# Fitting a minibinder to Cla_0113

How does a small protein grip a surface rich in methionine, leucine and phenylalanine? Such oily side chains offer little hydrogen bonding, so a partner must largely match their shape. Here they lie along the helices and loops of the target, nucleoid-associated protein Cla_0113 from Campylobacter lari.

Target sequence: MFENMDFSKMGELLTKAQEKANELEQEALKKEFSAKSGGGLVKVSANGKGEIIDINIDDSLLEDKESMQILLIAAINDVMKMVEQNKKSMASNLFSGMGVL

Starting binder, with 64 residues and three helices: SIGETLLDIIEENEDRFARFLASLSSSSSSSSSSSSSDSSSDKVRFARRFIRNALRVLRRKAEQ

The predicted pose of the binder on its target:
Amino acid sequence: MFENMDFSKMGELLTKAQEKANELEQEALKKEFSAKSGGGLVKVSANGKGEIIDINIDDSLLEDKESMQILLIAAINDVMKMVEQNKKSMASNLFSGMGVL
Amino acid sequence: SIGETLLDIIEENEDRFARFLASLSSSSSSSSSSSSSDSSSDKVRFARRFIRNALRVLRRKAEQ
Repeated sequence: MFENMDFSKMGELLTKAQEKANELEQEALKKEFSAKSGGGLVKVSANGKGEIIDINIDDSLLEDKESMQILLIAAINDVMKMVEQNKKSMASNLFSGMGVL
Repeated sequence: SIGETLLDIIEENEDRFARFLASLSSSSSSSSSSSSSDSSSDKVRFARRFIRNALRVLRRKAEQ
């Protein structure tokens, strides 16, 4: 006599979660994030897929290459962190809606 | 990707997911012949093993 776990329910759950993740990936493309550095002298925007879609650099930085590079790196790293945090938030919200988290 | 993030969350919260799955199974066929009160912790142990195996398979598919 076997007491079997209903593993098909877990398989269904994971399959549905992956299908929903594909849908959420398409929704993430519609989201935009931006980060500023240097008090706004540099602004970088990216979509939820992590593609950089806009960079704005204030003209005052054009004579200071080293500052521009530093501020660009900072803004890019910040916007990529926002993109990753959004992916984590969307995935966590899926599981929270199911009552697991 | 969001799919990979889902797998990471499951792996980081394995015990919570195992308990959730075990509770779903218990409620549907809970009139098991249980001669002991520890039947539910056996279900959680089996669910945890199932989750580990499923994660391995799903990560392999994602690497294609």

Every structure and every effect on binding here is a computational prediction, not a measurement. Residues belong to the binder unless marked as the target's.

## Gly3 to Phe, Leu6 to Phe, Ile9 to Glu, Ser25 to Ala

Q: Are these changes likely to reinforce the interaction with the target?

A: No, they are predicted to undermine it, so the starting design remains the current lead. The mutant cannot be placed reliably. Ile9, in helix 1, lies against target Ala91, Ser92 and Phe95, where burying a charge could be costly, but any of the changes may contribute.

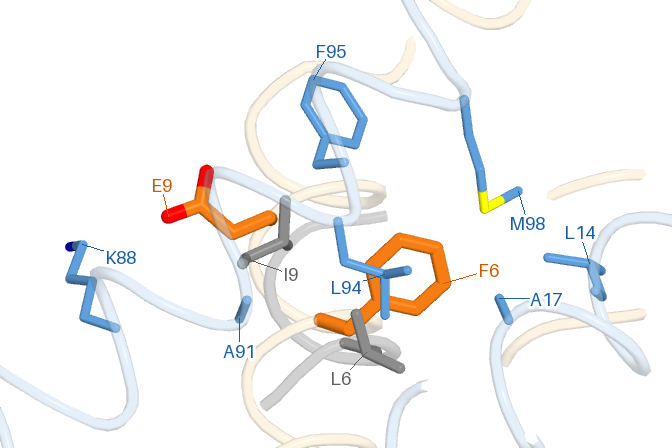
Leu6 to Phe and Ile9 to Glu, with old side chains gray, new ones orange, and target residues including Ala91 and Phe95 blue. Here and below, any dashes link polar atoms that lie close in one sampled model; only those that persist from model to model count as bonds in the text.

## Leu6 to Phe, Phe46 to Arg

Q: Is this mutant predicted to improve on the current lead?

A: No, it is probably a step backward. In the lead, Leu6 sits between target helices and Phe46, in helix 3, touches target Met5. The mutant has no dependable placement, so contacts cannot explain the result.

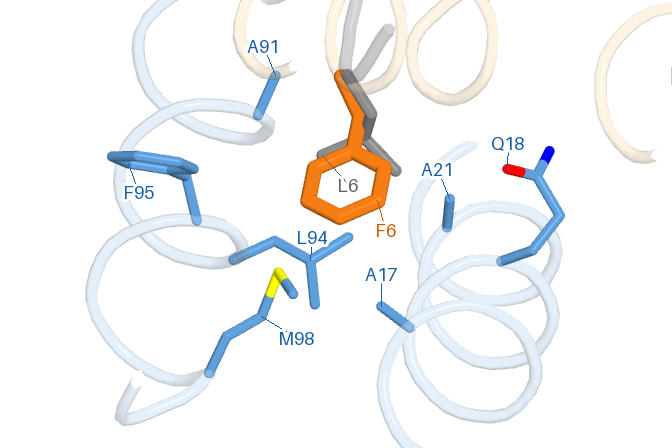
Leu6 to Phe near target Ala17, Leu94 and Phe95.

## Thr5 to Leu, Leu6 to Phe, Ala22 to Val, Ser35 to Val

Q: Do these changes strengthen the binder's hold?

A: Yes, predicted binding strengthens, and this becomes the current lead. Phe6 keeps target Ala17, Leu94 and Phe95, trading target Ala21 and Ala91 for Met98. Leu5 lies along target Lys87 and Lys88, whose long carbon chains may suit it better than polar threonine. Val22 only grazes the target and Val35 makes no lasting contact, so helix 1 is the likelier source of the gain.

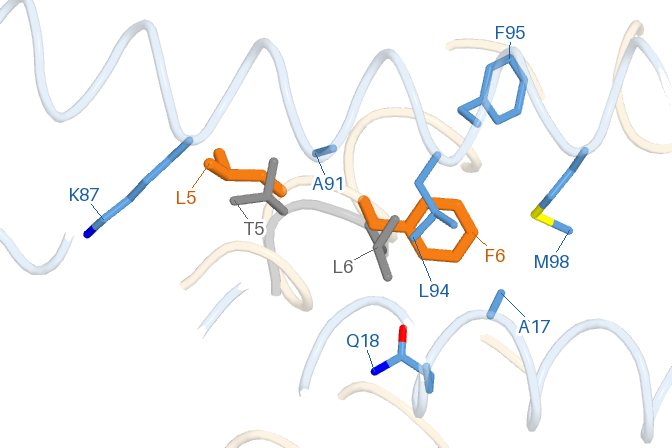
Leu6 to Phe and Thr5 to Leu near target Lys87, Phe95 and Met98.

## Leu5 to Ile, Phe50 to Glu

Q: Is this pair likely to reinforce the interaction?

A: No, predicted binding stays about level, and the lead stands. Ile5 keeps both target lysines and adds target Ala91. Glu50, in helix 3, keeps target Phe7 but loses target Met10. The ring at position 50 may be dispensable, though new contacts elsewhere could mask its loss.

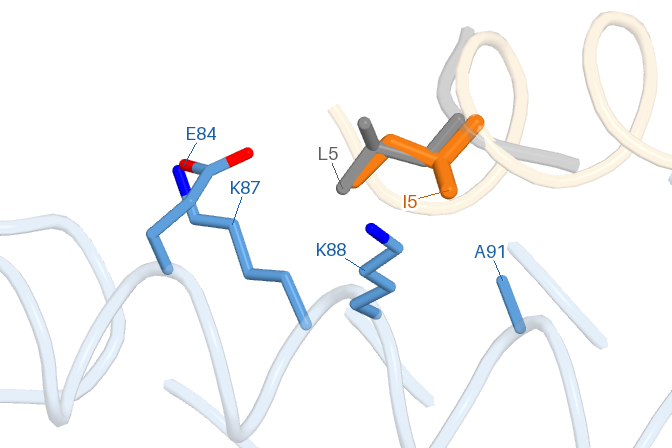
Leu5 to Ile near target Lys87, Lys88 and Ala91.

## Gly3 to Phe, Phe50 to Ala

Q: Is this mutant predicted to be an improvement?

A: Yes, and it becomes the current lead. Where glycine hardly reaches the target, Phe3 covers target Ala17, Gln18 and Ala21, plausibly because small alanines leave room for a ring. Ala50 still touches target Phe7 but releases target Met10. Either change could contribute.

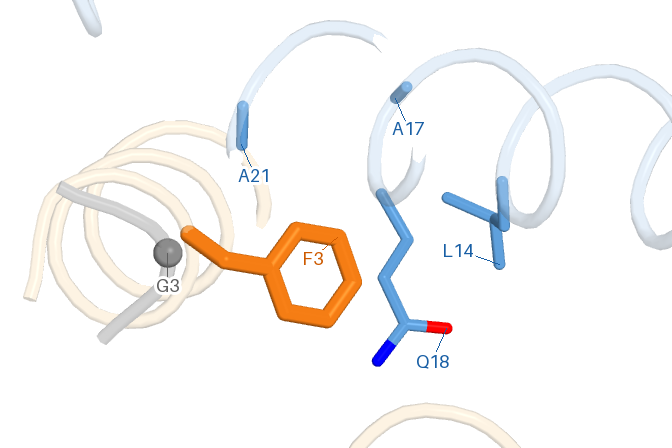
Gly3 to Phe near target Ala17, Gln18 and Ala21.

## Leu21 to Val, Phe46 to Arg

Q: Does this pair tighten the grip on the target?

A: Yes, modelled binding strengthens, and both changes carry forward. Val21, in helix 2, keeps target Met10 and adds target Phe7. Arg46 retains only target Met5 from the ring's broader footprint. Meanwhile Ser25 gains target Phe7 and a hydrogen bond to the backbone of target Asp6, and Phe20 reaches target Leu13. The target's N-terminal loop seems to settle better against helix 2.

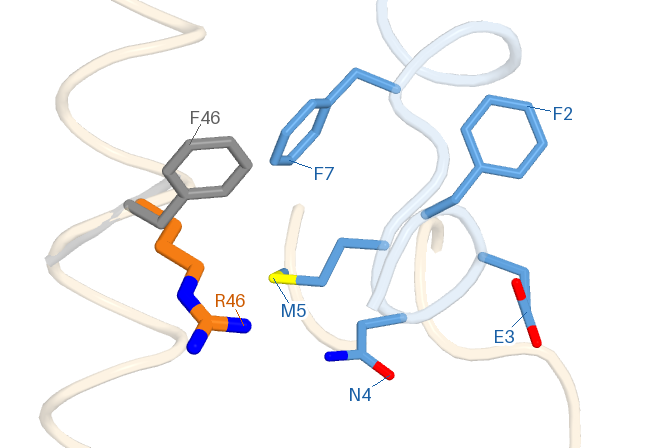
Phe46 to Arg near target Phe2, Met5 and Phe7.

## Phe3 to Leu, Phe6 to Leu, Phe20 to Gly, Ala50 to Phe

Q: Is the interaction likely to be reinforced by this set?

A: No, it is predicted to be severely undermined. Leu3 loses target Ala17, Leu6 loses target Leu14 and Met98, and Gly20 gives up nearly all contact with target Leu13, Gly99 and Val100. Glycine may also loosen helix 2. The wider reach of Phe50 does not compensate.

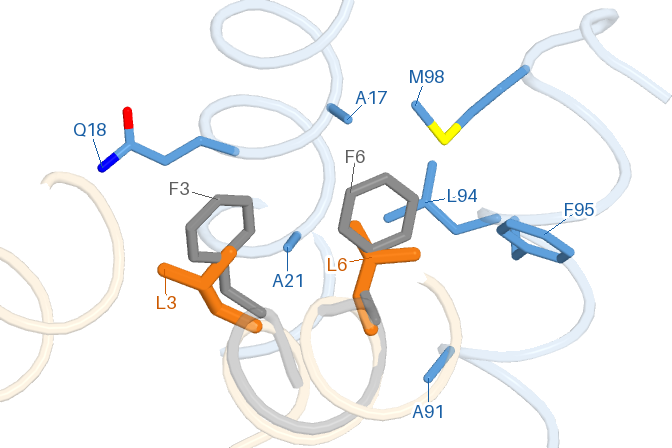
Phe6 to Leu and Phe3 to Leu near target Ala17, Phe95 and Met98.

## Phe6 to Ile, Arg16 to Lys

Q: Is this mutant expected to surpass the current lead?

A: No, it is a large predicted step backward. The binder shifts, and Ile6 exchanges target Leu14, Ala17 and Met98 for Ala21 and Ala91. Lys16 keeps the charge but loses arginine's hydrogen bond to the backbone of target Leu101. Similar chemistry apparently cannot replace shape and reach.

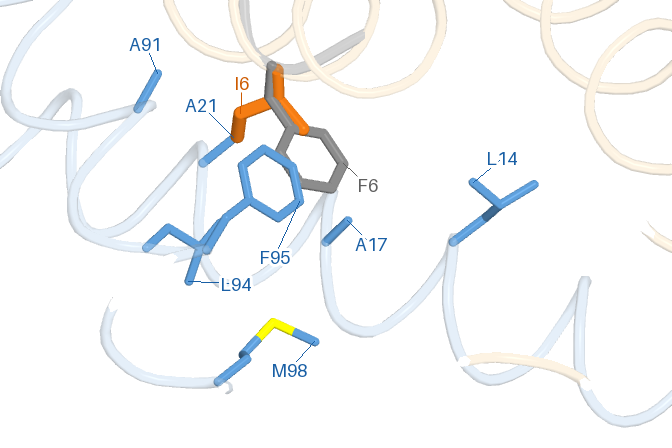
Phe6 to Ile near target Leu14, Ala91 and Met98.

## Arg16 to Phe, Leu24 to His

Q: Do these helix 2 changes strengthen binding?

A: No, predicted binding gets far weaker, and no trustworthy arrangement emerges. A phenylalanine side chain cannot donate a hydrogen bond to target Leu101, which may matter. Leu24 only brushes the target, but its replacement could share the blame.

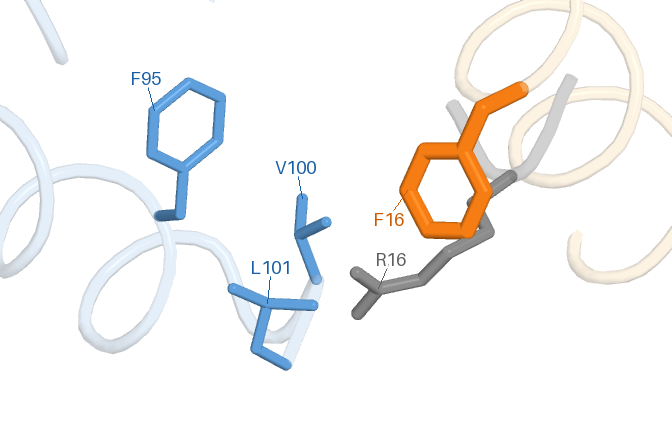
Arg16 to Phe near target Phe95, Val100 and Leu101.

## Phe20 to Tyr, Ser25 to Leu

Q: Are these changes likely to reinforce the interface?

A: No, they are expected to undermine it. Tyr20 gains a hydrogen bond to the backbone of target Met98 but leaves target Leu13. Leu25 still touches the N-terminal loop, yet loses serine's hydrogen bonds to target Asp6. The new polar contact seems not to repay these losses.

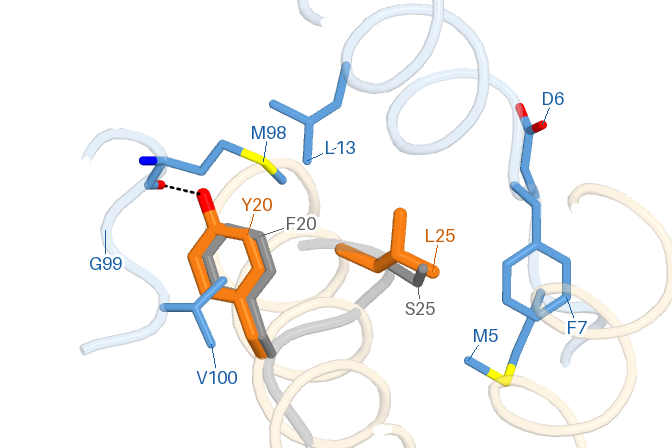
Phe20 to Tyr and Ser25 to Leu near target Asp6, Leu13 and Met98.

## Ile2 to His, Phe3 to His, Phe6 to Thr, Phe17 to Leu

Q: Is this mutant predicted to improve on the lead?

A: No, it falls far behind, with no reliable placement. In the lead, Ile2 nestles among target Ala21, Leu24 and Met90, while Phe3 and Phe6 extend the oily face of helix 1. Making all three polar probably removes much of the drive to associate.

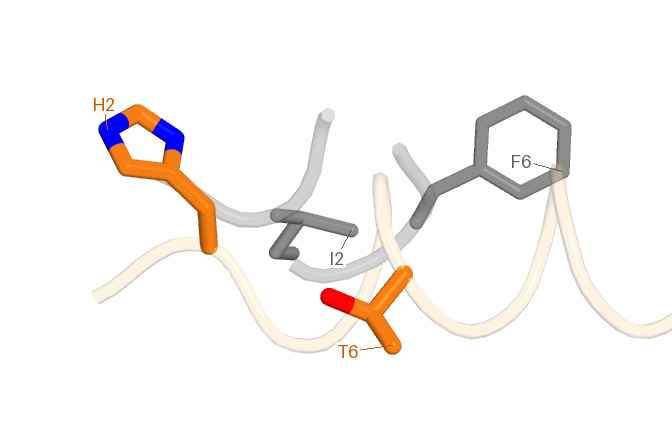
Ile2 to His and Phe6 to Thr, with the old binder overlaid on the new pose and no target residue close enough to draw.

## Ile10 to Met, Ala50 to Thr

Q: Does this pair strengthen the binder's hold?

A: No, computed binding gets much weaker. Met10 still touches target Phe95 and Thr50 still touches target Phe7, so their own contacts do not explain it. The cost may be indirect: Phe20 loses target Leu13, and Val21 loses target Phe7 and Met10.

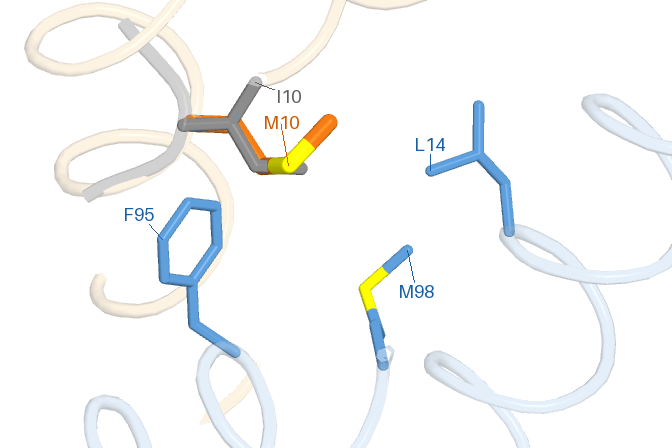
Ile10 to Met near target Leu14, Phe95 and Met98.

## Phe3 to Tyr, Phe20 to Ala, Val21 to Leu, Asn53 to Ala

Q: Is this set likely to reinforce the interaction?

A: No, it is predicted to undermine it badly. Tyr3 keeps its neighbors and adds a hydrogen bond to the backbone of target Leu14. However, Ala20 retains only target Val100, and Leu21 loses target Phe7. Thinner packing along helix 2 is a plausible cause.

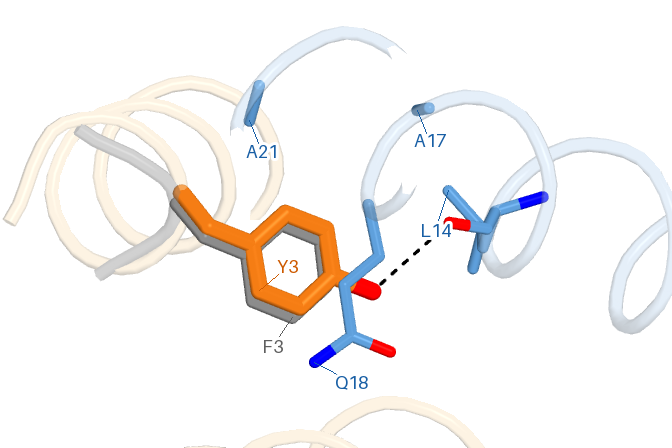
Phe3 to Tyr near target Leu14, Ala17 and Gln18.

## Phe3 to Leu, Leu5 to Thr, Val21 to Leu, Arg46 to Phe

Q: Is this mutant expected to be an improvement?

A: No, it is a large predicted setback. Leu3 loses target Ala17, Thr5 loses target Lys87, and Leu21 loses target Phe7. Phe46 spreads over target Phe2, Met5 and Phe7, but that extra oily contact apparently cannot offset the losses.

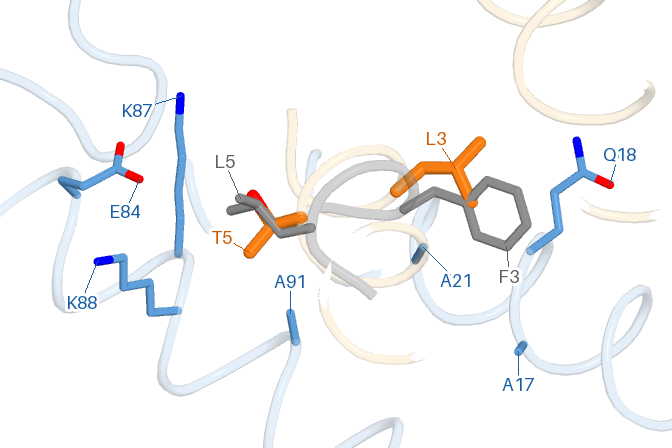
Phe3 to Leu and Leu5 to Thr near target Ala17, Ala21 and Lys87.

## Phe6 to Leu, Val21 to Leu

Q: Does restoring these leucines tighten the grip?

A: No, predicted binding weakens. Leu6 no longer reaches target Leu14 and Ala17. Leu21 again lacks target Phe7, and Ser25 loses a hydrogen bond to the target backbone. The fit seems to call for more bulk at position 6 and less at 21.

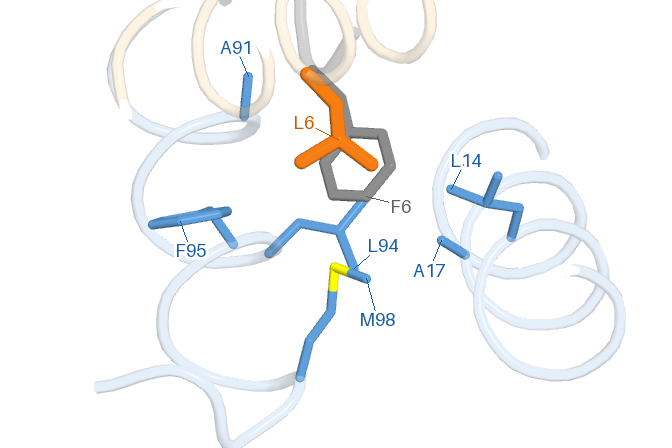
Phe6 to Leu near target Leu14, Ala17 and Phe95.

## Phe17 to Ile, Val22 to Met

Q: Is this pair likely to reinforce binding?

A: No, it is predicted to weaken it sharply. Ile17 keeps target Val100 but trades target Met98 for Phe95, while Met22 loses valine's contact with target Met5. Both replacements are hydrophobic, which points to a problem of shape.

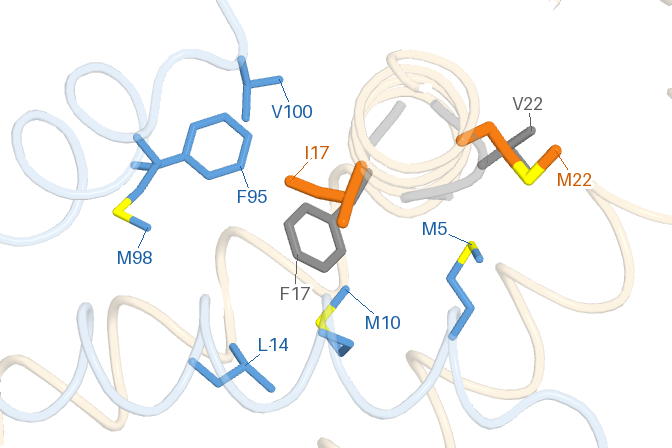
Phe17 to Ile and Val22 to Met near target Met5, Met98 and Val100.

## Leu24 to Gln, Lys43 to Val

Q: Is this mutant predicted to surpass the current lead?

A: No, it is a step backward. Gln24 stays peripheral, while Val43, in helix 3, exchanges target Met5 for Phe7. Arg46 gains a salt bridge with target Asp6, but Ser25 loses a hydrogen bond to that residue's backbone, suggesting a less favorable seating of the loop.

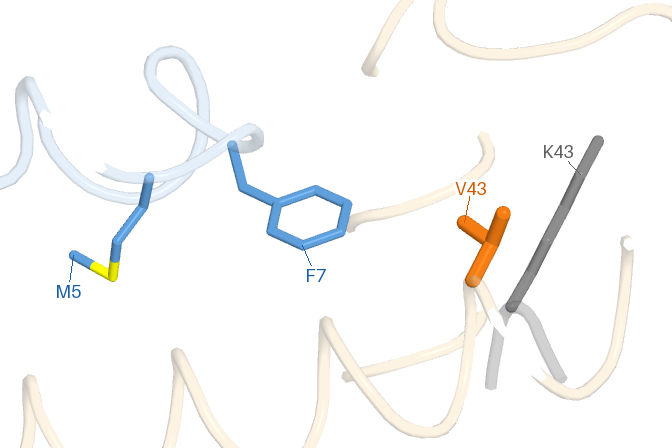
Lys43 to Val near target Met5 and Phe7.

## What the target wants

The best design is the lead formed by Leu21 to Val and Phe46 to Arg, which also carries Phe3, Leu5, Phe6, Val22, Val35 and Ala50. It is predicted to bind far better than the start, with a confidently modelled interface.

Final sequence: SIFELFLDIIEENEDRFARFVVSLSSSSSSSSSSVSSDSSSDKVRRARRAIRNALRVLRRKAEQ

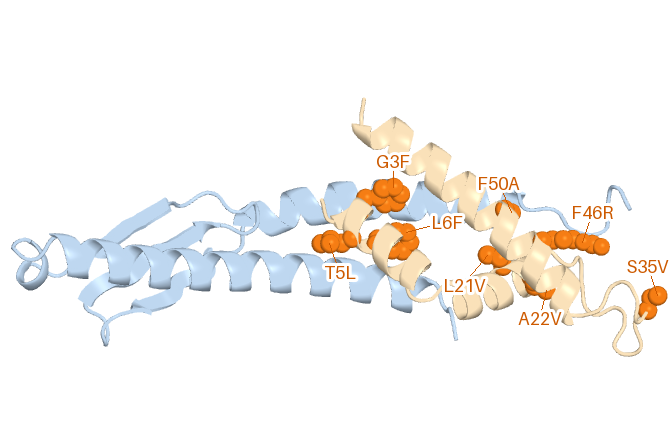
The final complex, with the target pale blue, the binder pale orange, and side chains that differ from the start as orange spheres.

Every mutant combines changes, so preferences at single positions are inferences. On helix 1, the predictions favor an oily face against the target's helices: rings at Phe3 and Phe6, flanked by aliphatic Ile2, Leu5, Ile9 and Ile10.

On helix 2, they favor Arg16 bonding to the target's C-terminal backbone, with Phe17 and Phe20 against target Val100. Compact Val21 and Val22 and hydrogen-bonding Ser25 suit the target's N-terminal end. Helix 3 manages there with Lys43, Arg46 and a small Ala50.

The predictions disfavor polar residues on helix 1's oily face, smaller replacements for the rings at 3, 6, 17 and 20, and extra contacts that disturb the packing around target Phe7 or the backbone hydrogen bonds to target Asp6.